# Mutating a minibinder against an anti-sigma factor antagonist

The target is an anti-sigma factor antagonist from a Spirochaetota bacterium.

Target sequence: MKITRKSIDGLVIIKVEGSLVTEHIKQFEKEIYTALEKKNNIIIDFSELSFICSAGLSLLIASHKKAEPKKLKIVITGCSEDIIKLFKLTELDQHLQIKNTIEEARLYISSQ

Starting binder: MSSEEEEEEEERRVIRALARMYKRFWENPESEGSIEELRREMRRIVGRAKNPRVRRRLFRRFFRPQ

Modelled complex:
């Protein structure tokens, strides 16, 4: 599993590659919450994500909820069909902001 | 109803319970609770599946990669 981060003018893009399992959650959490504390909007790039565990799902919803009162946006992009299906089955798509591409996520964030 | 259909129904019921857990978390104004507490509740909900094949399948999906 690999996590990379890129910062661009009030925006942080966090890319996750491979399988996001329990032992990786603290690293992912640190990247998300550090960006929120610095008042950055976040795009999470799952285009090379193959698996996400329960702790990862919990982190996604907790971070979205934490971002709301700060008026910061977290947008998830690049999800595979299997990941989208998982979000819909668990109804997480009702709480998570999901776009197909990074460009669509950037447009969403800029439009408010 | 076939045993496949019974397994699918139990799986769906468990997943709906997970969805309700997430909704309660989202709606609770004091829920800055730990990710670990959410993960423990998810494990409890999955562990209540009566059919062992359903329970193992859900555990693998949510807690371990294939």
């Amino acid at each position: 599993m690999k996590i990379t981060r890129k910062s661009i003018d009030g925006l942080v893009i966090i890319k996750v590659e491979g399988s996001l399992v329990t032992e990786h959650i603290k690293q992912f959490e640190k990247e998300i919450y550090t960006a929120l504390e610095k008042k950055n909007n976040i795009i999470i790039d799952f285009s090379e994500l193959s698996f996400i565990c329960s702790a990862g799902l919990s982190l996604l919803i907790a971070s979205h909820k934490k971002a709301e009162p700060k008026k910061l946006k977290i947008v998830i992009t690049g999800c595979s069909e299997d990941i989208i299906k998982l979000f819909k089955l668990t109804e997480l798509d009702q709480h998570l902001q999901i776009k197909n591409t990074i460009e669509e996520a950037r447009l969403y964030i800029s439009s408010q | 109803m076939s045993s496949e259909e019974e397994e699918e129904e139990e799986e769906r019921r468990v997943i709906r319970a997970l969805a309700r857990m997430y909704k309660r978390f989202w709606e609770n104004p004091e829920s800055e609770g730990s990710i670990e507490e959410l993960r423990r509740e998810m494990r409890r909900i999955v562990g209540r599946a009566k059919n062992p094949r359903v329970r193992r399948r859900l555990f693998r999906r949510f807690f371990r990669p294939q």

All structures and binding outcomes here are computed predictions, not measurements.

## 1. Gly47→Asp

Problem: Assume Gly47→Asp is introduced into the binder. Is binding predicted to drop?

Solution: No, it is predicted to stay about level. Neither glycine nor aspartate makes steady target contact from this helix 2 position. The starting design remains the parent, the design on which further mutations are made.

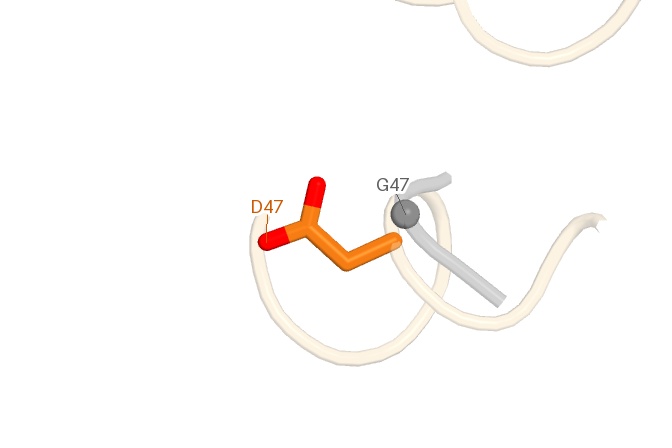
Gly47→Asp, with the old residue gray and the new orange; target residues, otherwise blue, are too distant to appear. Dashes in these pictures mark polar contacts in a single prediction; the discussion ignores those that don't recur across predictions.

## 2. Arg12→Ile + Phe25→Tyr

Problem: Does Arg12→Ile + Phe25→Tyr weaken the interaction?

Solution: No, the modelled interaction is essentially unaffected. In helix 1, position 12 has no lasting target contact either way. Tyr25, like phenylalanine, lies against target Ile61, Ala62 and Lys65, suggesting that the added hydroxyl is tolerated. The parent stays.

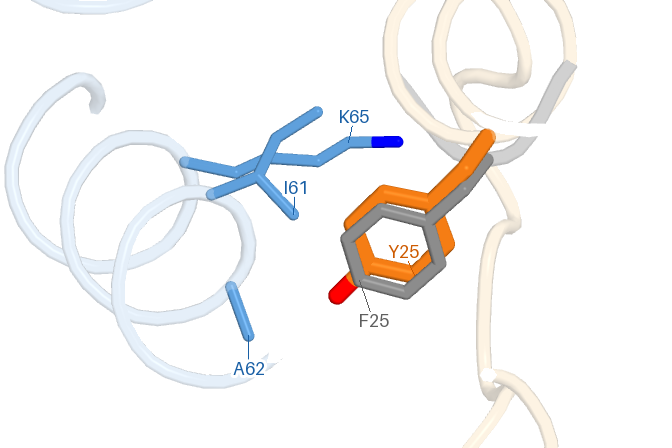
Phe25→Tyr beside target Ile61, Ala62 and Lys65.

## 3. Phe62→Asn

Problem: Is the Phe62→Asn variant worth synthesizing for tighter binding?

Solution: No, it is predicted to bind worse. In helix 3, Phe62 rests on target Leu57, Leu86 and Thr90 while its backbone hydrogen-bonds to target Ser54. Asparagine keeps only the Leu86 contact, and the binder shifts. A small polar side chain probably covers this largely nonpolar patch poorly. Phe62 is retained.

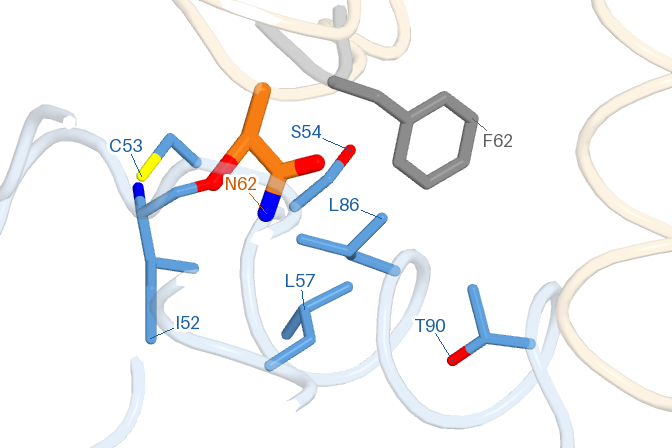
Phe62→Asn near target Ser54, Leu57, Leu86 and Thr90.

## 4. Phe25→Leu

Problem: Could Phe25→Leu weaken the interaction?

Solution: Yes, weakening is expected. The parent's ring meets target Ile61, Ala62 and Lys65, but the variant cannot be placed reliably, so its contacts are unknown. Since tyrosine is tolerated, this site may prefer a broad aromatic face. Phe25 stays.

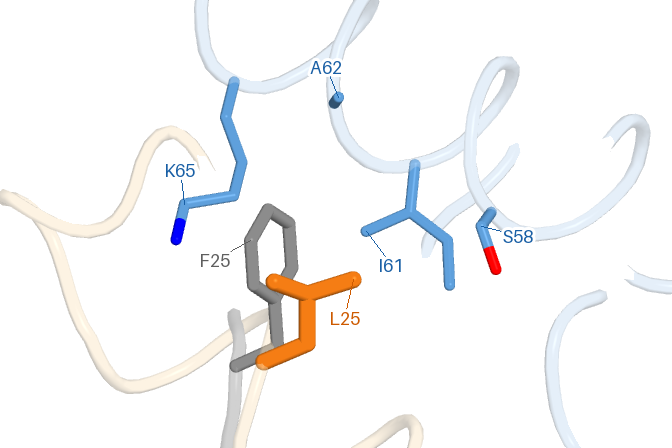
Phe25→Leu with target Ser58, Ile61, Ala62 and Lys65.

## 5. Ala19→Gly

Problem: Does Ala19→Gly sacrifice binding strength?

Solution: Yes, predicted strength falls. Ala19 in helix 1 sits against target Thr90 and Glu91, whereas glycine only grazes Thr90. Losing the methyl group probably costs both packing and helix stability. The parent keeps alanine.

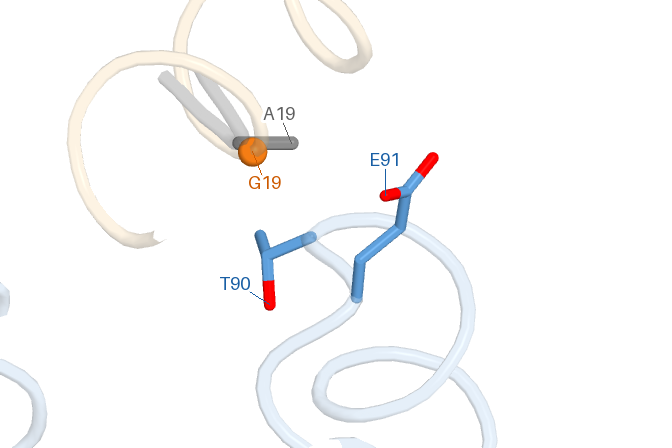
Ala19→Gly opposite target Thr90 and Glu91.

## 6. Tyr22→Phe

Problem: Assume Tyr22→Phe is introduced. Is binding predicted to drop?

Solution: No, it is predicted to rise. This helix 1 ring keeps its contacts with target Ile61 and Leu92 and adds Thr90. Burying a hydroxyl without a partner is costly, which may explain why phenylalanine suits this mostly hydrophobic site. The variant becomes the parent.

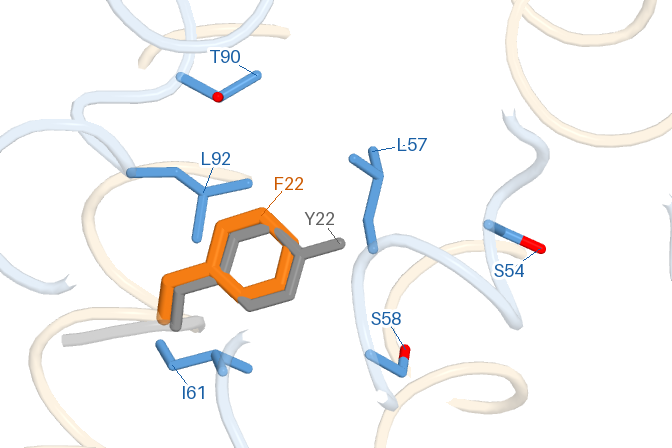
Tyr22→Phe among target Ile61, Thr90 and Leu92.

## 7. Ala19→Asp + Lys23→Glu

Problem: Does Ala19→Asp + Lys23→Glu weaken the interaction?

Solution: Yes, the predicted interaction is far weaker. In the parent's helix 1, Ala19 meets target Thr90 and Glu91, and Lys23 brushes target His95. The variant has no dependable placement. Crowding at position 19 or repulsion from target Glu91 could contribute, but neither mutation is tested alone. Both are discarded.

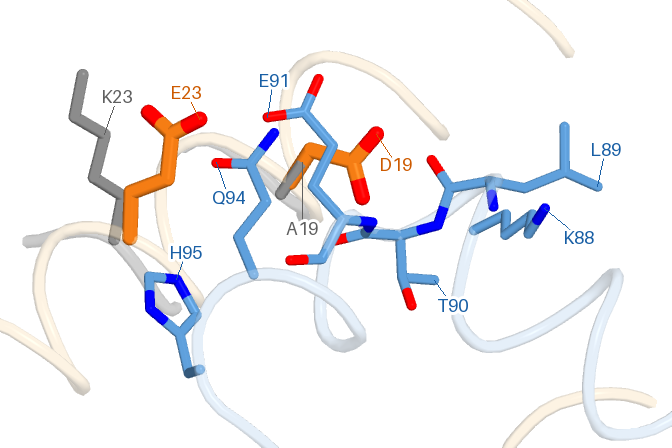
Ala19→Asp + Lys23→Glu, overlaid on the parent's pose, near target Thr90, Glu91 and His95.

## 8. Arg39→Asp + Arg61→Met

Problem: Is Arg39→Asp + Arg61→Met worth synthesizing for tighter binding?

Solution: Yes, likely so, as computed binding improves. In helix 2, Asp39 preserves arginine's hydrogen bond to target Ser54 and contact with target Ala55, and adds a hydrogen bond to the Ala55 backbone. Aspartate often suits the exposed amides at the start of a helix, as it may here. In helix 3, Met61 touches target Leu86 just as arginine does. The credit cannot be divided, and both mutations enter the parent.

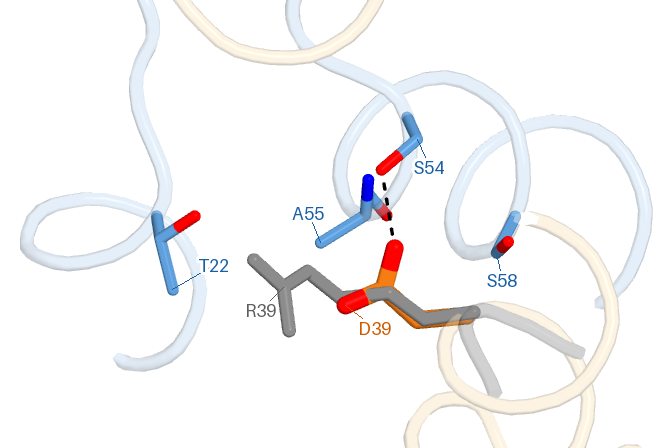
Arg39→Asp beside target Thr22, Ser54, Ala55 and Ser58.

## 9. Ile35→Val + Phe63→Leu

Problem: Could Ile35→Val + Phe63→Leu weaken the interaction?

Solution: Unlikely; it is expected to stay similar. Position 35 in helix 2 keeps target Leu59 and trades Glu29 for Ser58. Position 63 in helix 3 goes from resting on target Ser54 to skimming Phe51, Cys53 and Ser54. Smaller hydrophobic residues seem tolerated, but the parent is unchanged.

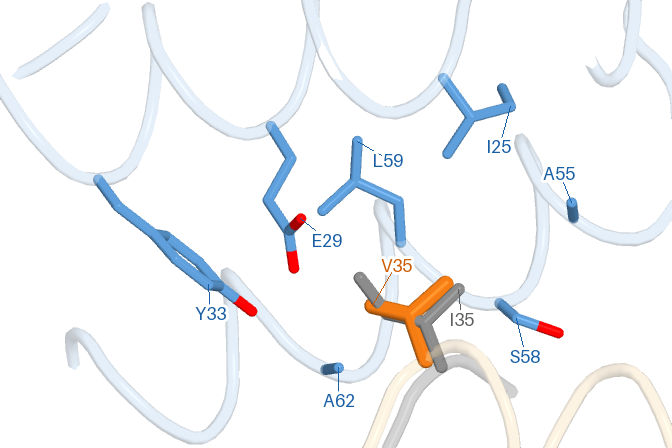
Ile35→Val near target Glu29, Ser58 and Leu59.

## 10. Phe22→Val + Glu36→Ala

Problem: Does Phe22→Val + Glu36→Ala sacrifice binding strength?

Solution: Yes, predicted strength falls sharply. Val22 still reaches target Ile61 and Leu92 but loses Thr90. Position 36 in helix 2 has no steady contact before or after, so the missing ring is the likelier cause, though it is not isolated. Neither mutation is kept.

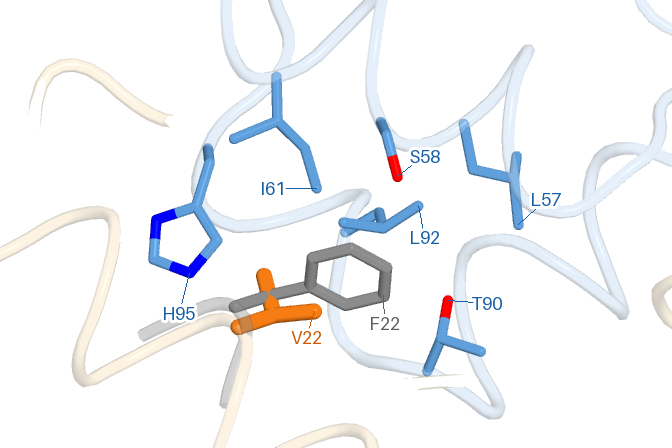
Phe22→Val facing target Ile61, Thr90 and Leu92.

## 11. Ser31→Gln

Problem: Assume Ser31→Gln is introduced. Is binding predicted to drop?

Solution: No, it is predicted to hold about level. This loop serine only brushes target Lys65, and glutamine finds no lasting partner, so little seems at stake. The parent stays.

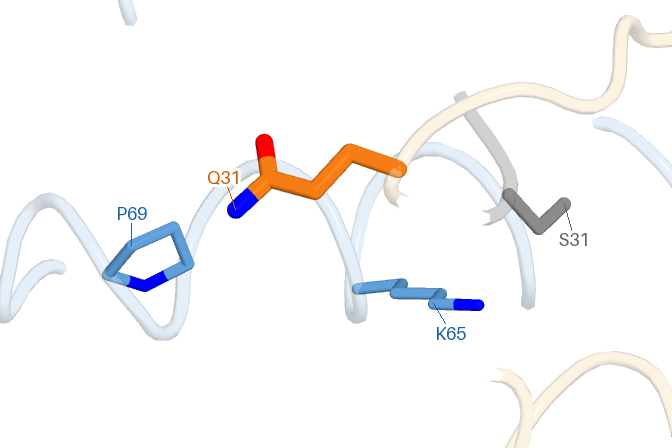
Ser31→Gln with target Lys65 and Pro69.

## 12. Glu36→Arg

Problem: Does Glu36→Arg weaken the interaction?

Solution: No, the computed interaction is essentially unaffected. Neither side chain engages the target consistently, which may be why reversing the charge matters little. The parent retains Glu36.

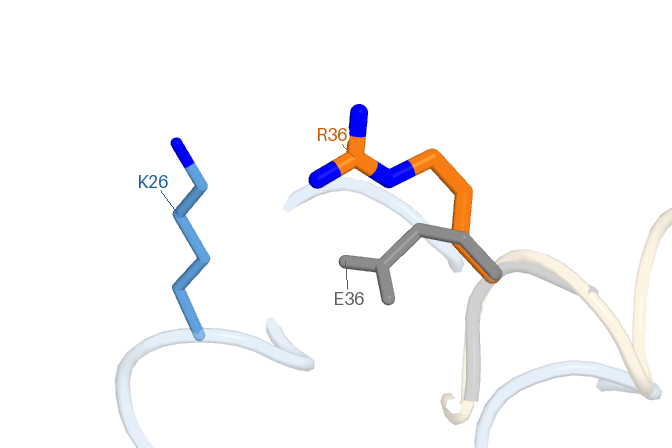
Glu36→Arg near target Lys26.

## 13. Trp26→Ala

Problem: Is the Trp26→Ala variant worth synthesizing for tighter binding?

Solution: Yes, it is predicted to bind better. At the end of helix 1, tryptophan touches target Ile61, His64, Lys65, Glu68 and His95, while alanine keeps only His95. However, binder Phe22 gains target Ser54 and Leu57, and binder Phe25 trades target Lys65 for Ser58. Removing bulk may let these rings settle more favorably. This variant is the new parent.

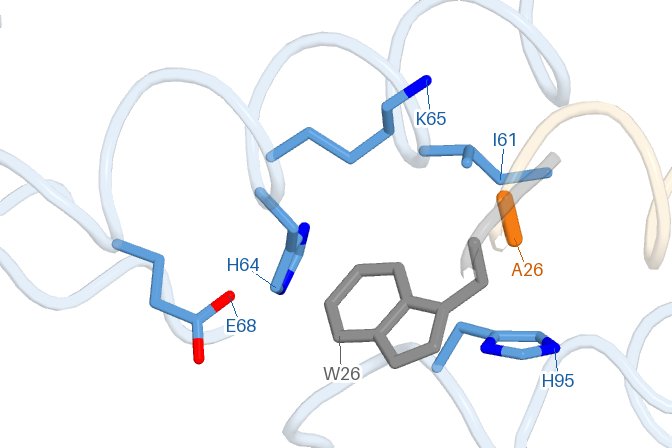
Trp26→Ala beside target Ile61, His64, Lys65, Glu68 and His95.

## 14. Glu30→Leu + Glu37→Arg

Problem: Could Glu30→Leu + Glu37→Arg weaken the interaction?

Solution: Unlikely; it is expected to strengthen. Neither glutamate has a steady target contact, nor does Arg37 in helix 2. Loop residue Leu30, however, lies against target Ala62 and Lys65, plausibly extending the hydrophobic interface. The binder's backbone hydrogen bond to Lys65 also passes from Phe25 to Ala26. Neither mutation is tested separately, and both join the parent.

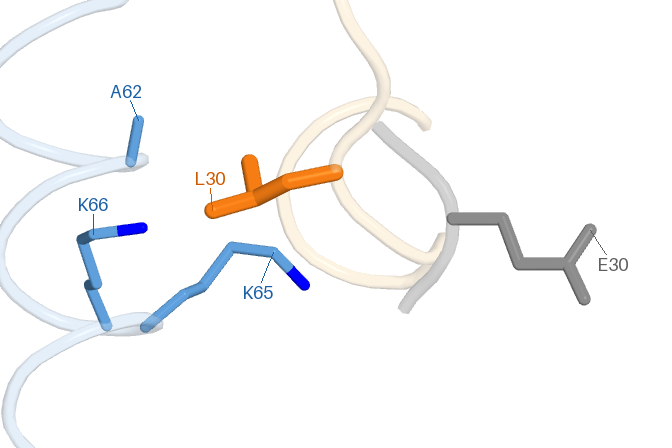
Glu30→Leu with target Ala62, Lys65 and Lys66.

## 15. Arg64→Leu

Problem: Does Arg64→Leu sacrifice binding strength?

Solution: No, predicted strength is preserved. Either residue in the binder's tail only grazes target Phe51. Neighboring Pro65 gains target Ser19 and Val21, while binder Phe22 loses target Ser54, with no evident net benefit. The parent stays.

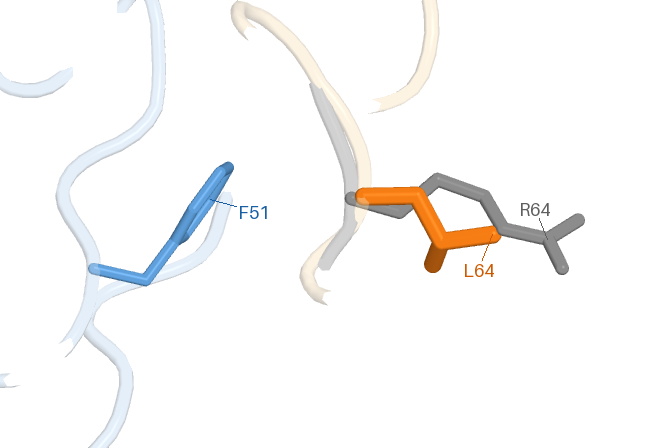
Arg64→Leu beside target Phe51.

## 16. Phe22→Leu + Ile35→His

Problem: Assume Phe22→Leu + Ile35→His is introduced. Is binding predicted to drop?

Solution: Yes, it is predicted to drop steeply. Leu22 loses the ring's contacts with target Ile61 and Leu92. His35 leaves target Ser58 and Leu59 for Thr22 and Ile25. The binder shifts, and its Phe25 loses target Ser58, Ile61 and Ala62. Either mutation could be disrupting the hydrophobic fit, and both are discarded.

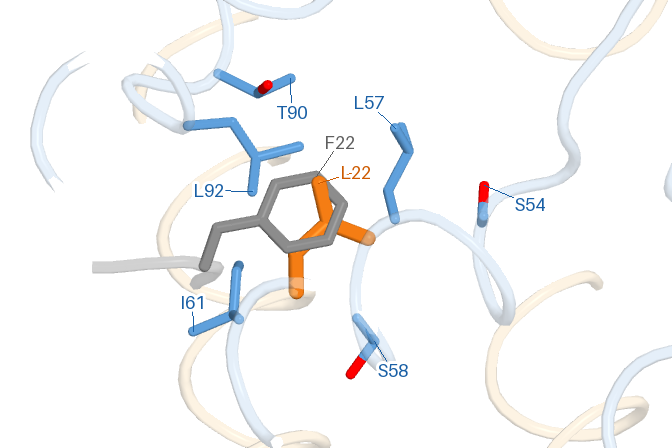
Phe22→Leu among target Leu57, Ile61, Thr90 and Leu92.

## 17. Met42→Gln

Problem: Does Met42→Gln weaken the interaction?

Solution: Yes, the modelled interaction weakens. Methionine in helix 2 hardly reaches target Ser54, whereas glutamine hydrogen-bonds to Ser54 and Ser58. Meanwhile, binder Ala26 and Asn28 lose their backbone hydrogen bonds to target Lys65. The new bonds may not repay those losses or the cost of stripping water from an amide. Met42 stays.

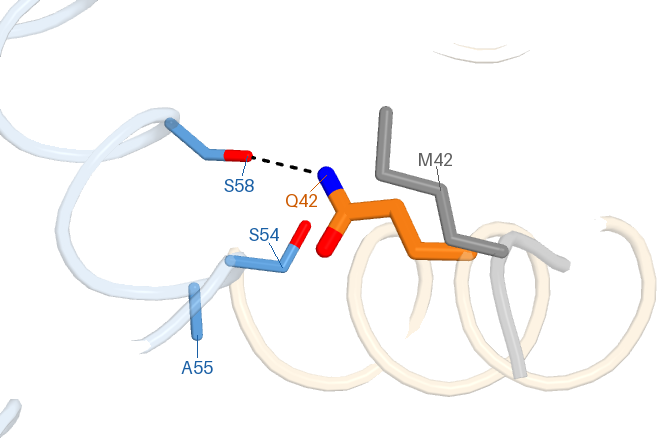
Met42→Gln near target Ser54, Ala55 and Ser58.

## What this target wants from a binder

The best design is variant 14, carrying Tyr22→Phe + Trp26→Ala + Glu30→Leu + Glu37→Arg + Arg39→Asp + Arg61→Met. It is predicted to bind far better than the starting design, with a confidently modelled interface.

Final binder: MSSEEEEEEEERRVIRALARMFKRFAENPLSEGSIERLDREMRRIVGRAKNPRVRRRLFRMFFRPQ

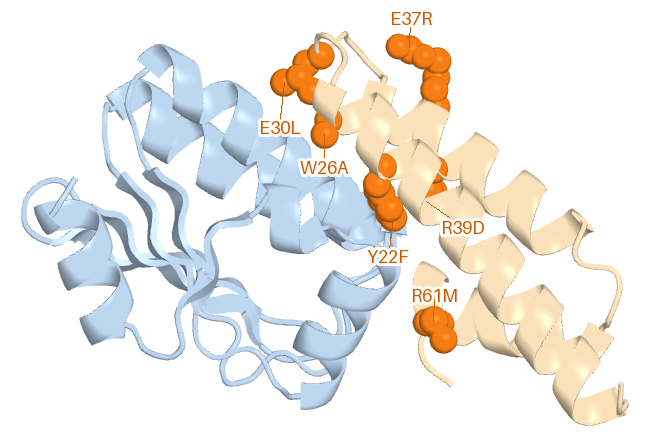
The final complex, with the target pale blue, the binder pale orange and side chains that differ from the start as orange spheres.

The predictions favor three aromatic anchors on the binder: Phe22 against target Leu57, Ile61, Thr90 and Leu92; phenylalanine or tyrosine at 25 over target Ile61 and Ala62; and Phe62 against target Ser54, Leu86 and Thr90. Around these, they favor alanine at 19 and 26 and an aliphatic residue at 35 against target Leu59. Binder Leu30 and Asp39 also look useful, though each is tested only alongside another mutation.

Polar contacts complete the modelled interface. The backbones of binder Ala26 and Asn28 hydrogen-bond to target Lys65, and that of Phe62 to target Ser54. Binder Glu36 pairs with target Lys26, and binder Arg43 with target Thr22.

The predictions disfavor replacing the anchor rings with smaller side chains, or placing glycine at 19, paired acids at 19 and 23, tryptophan at 26 or glutamine at 42. Extra contacts at one position seem to matter less than how well the whole binder sits.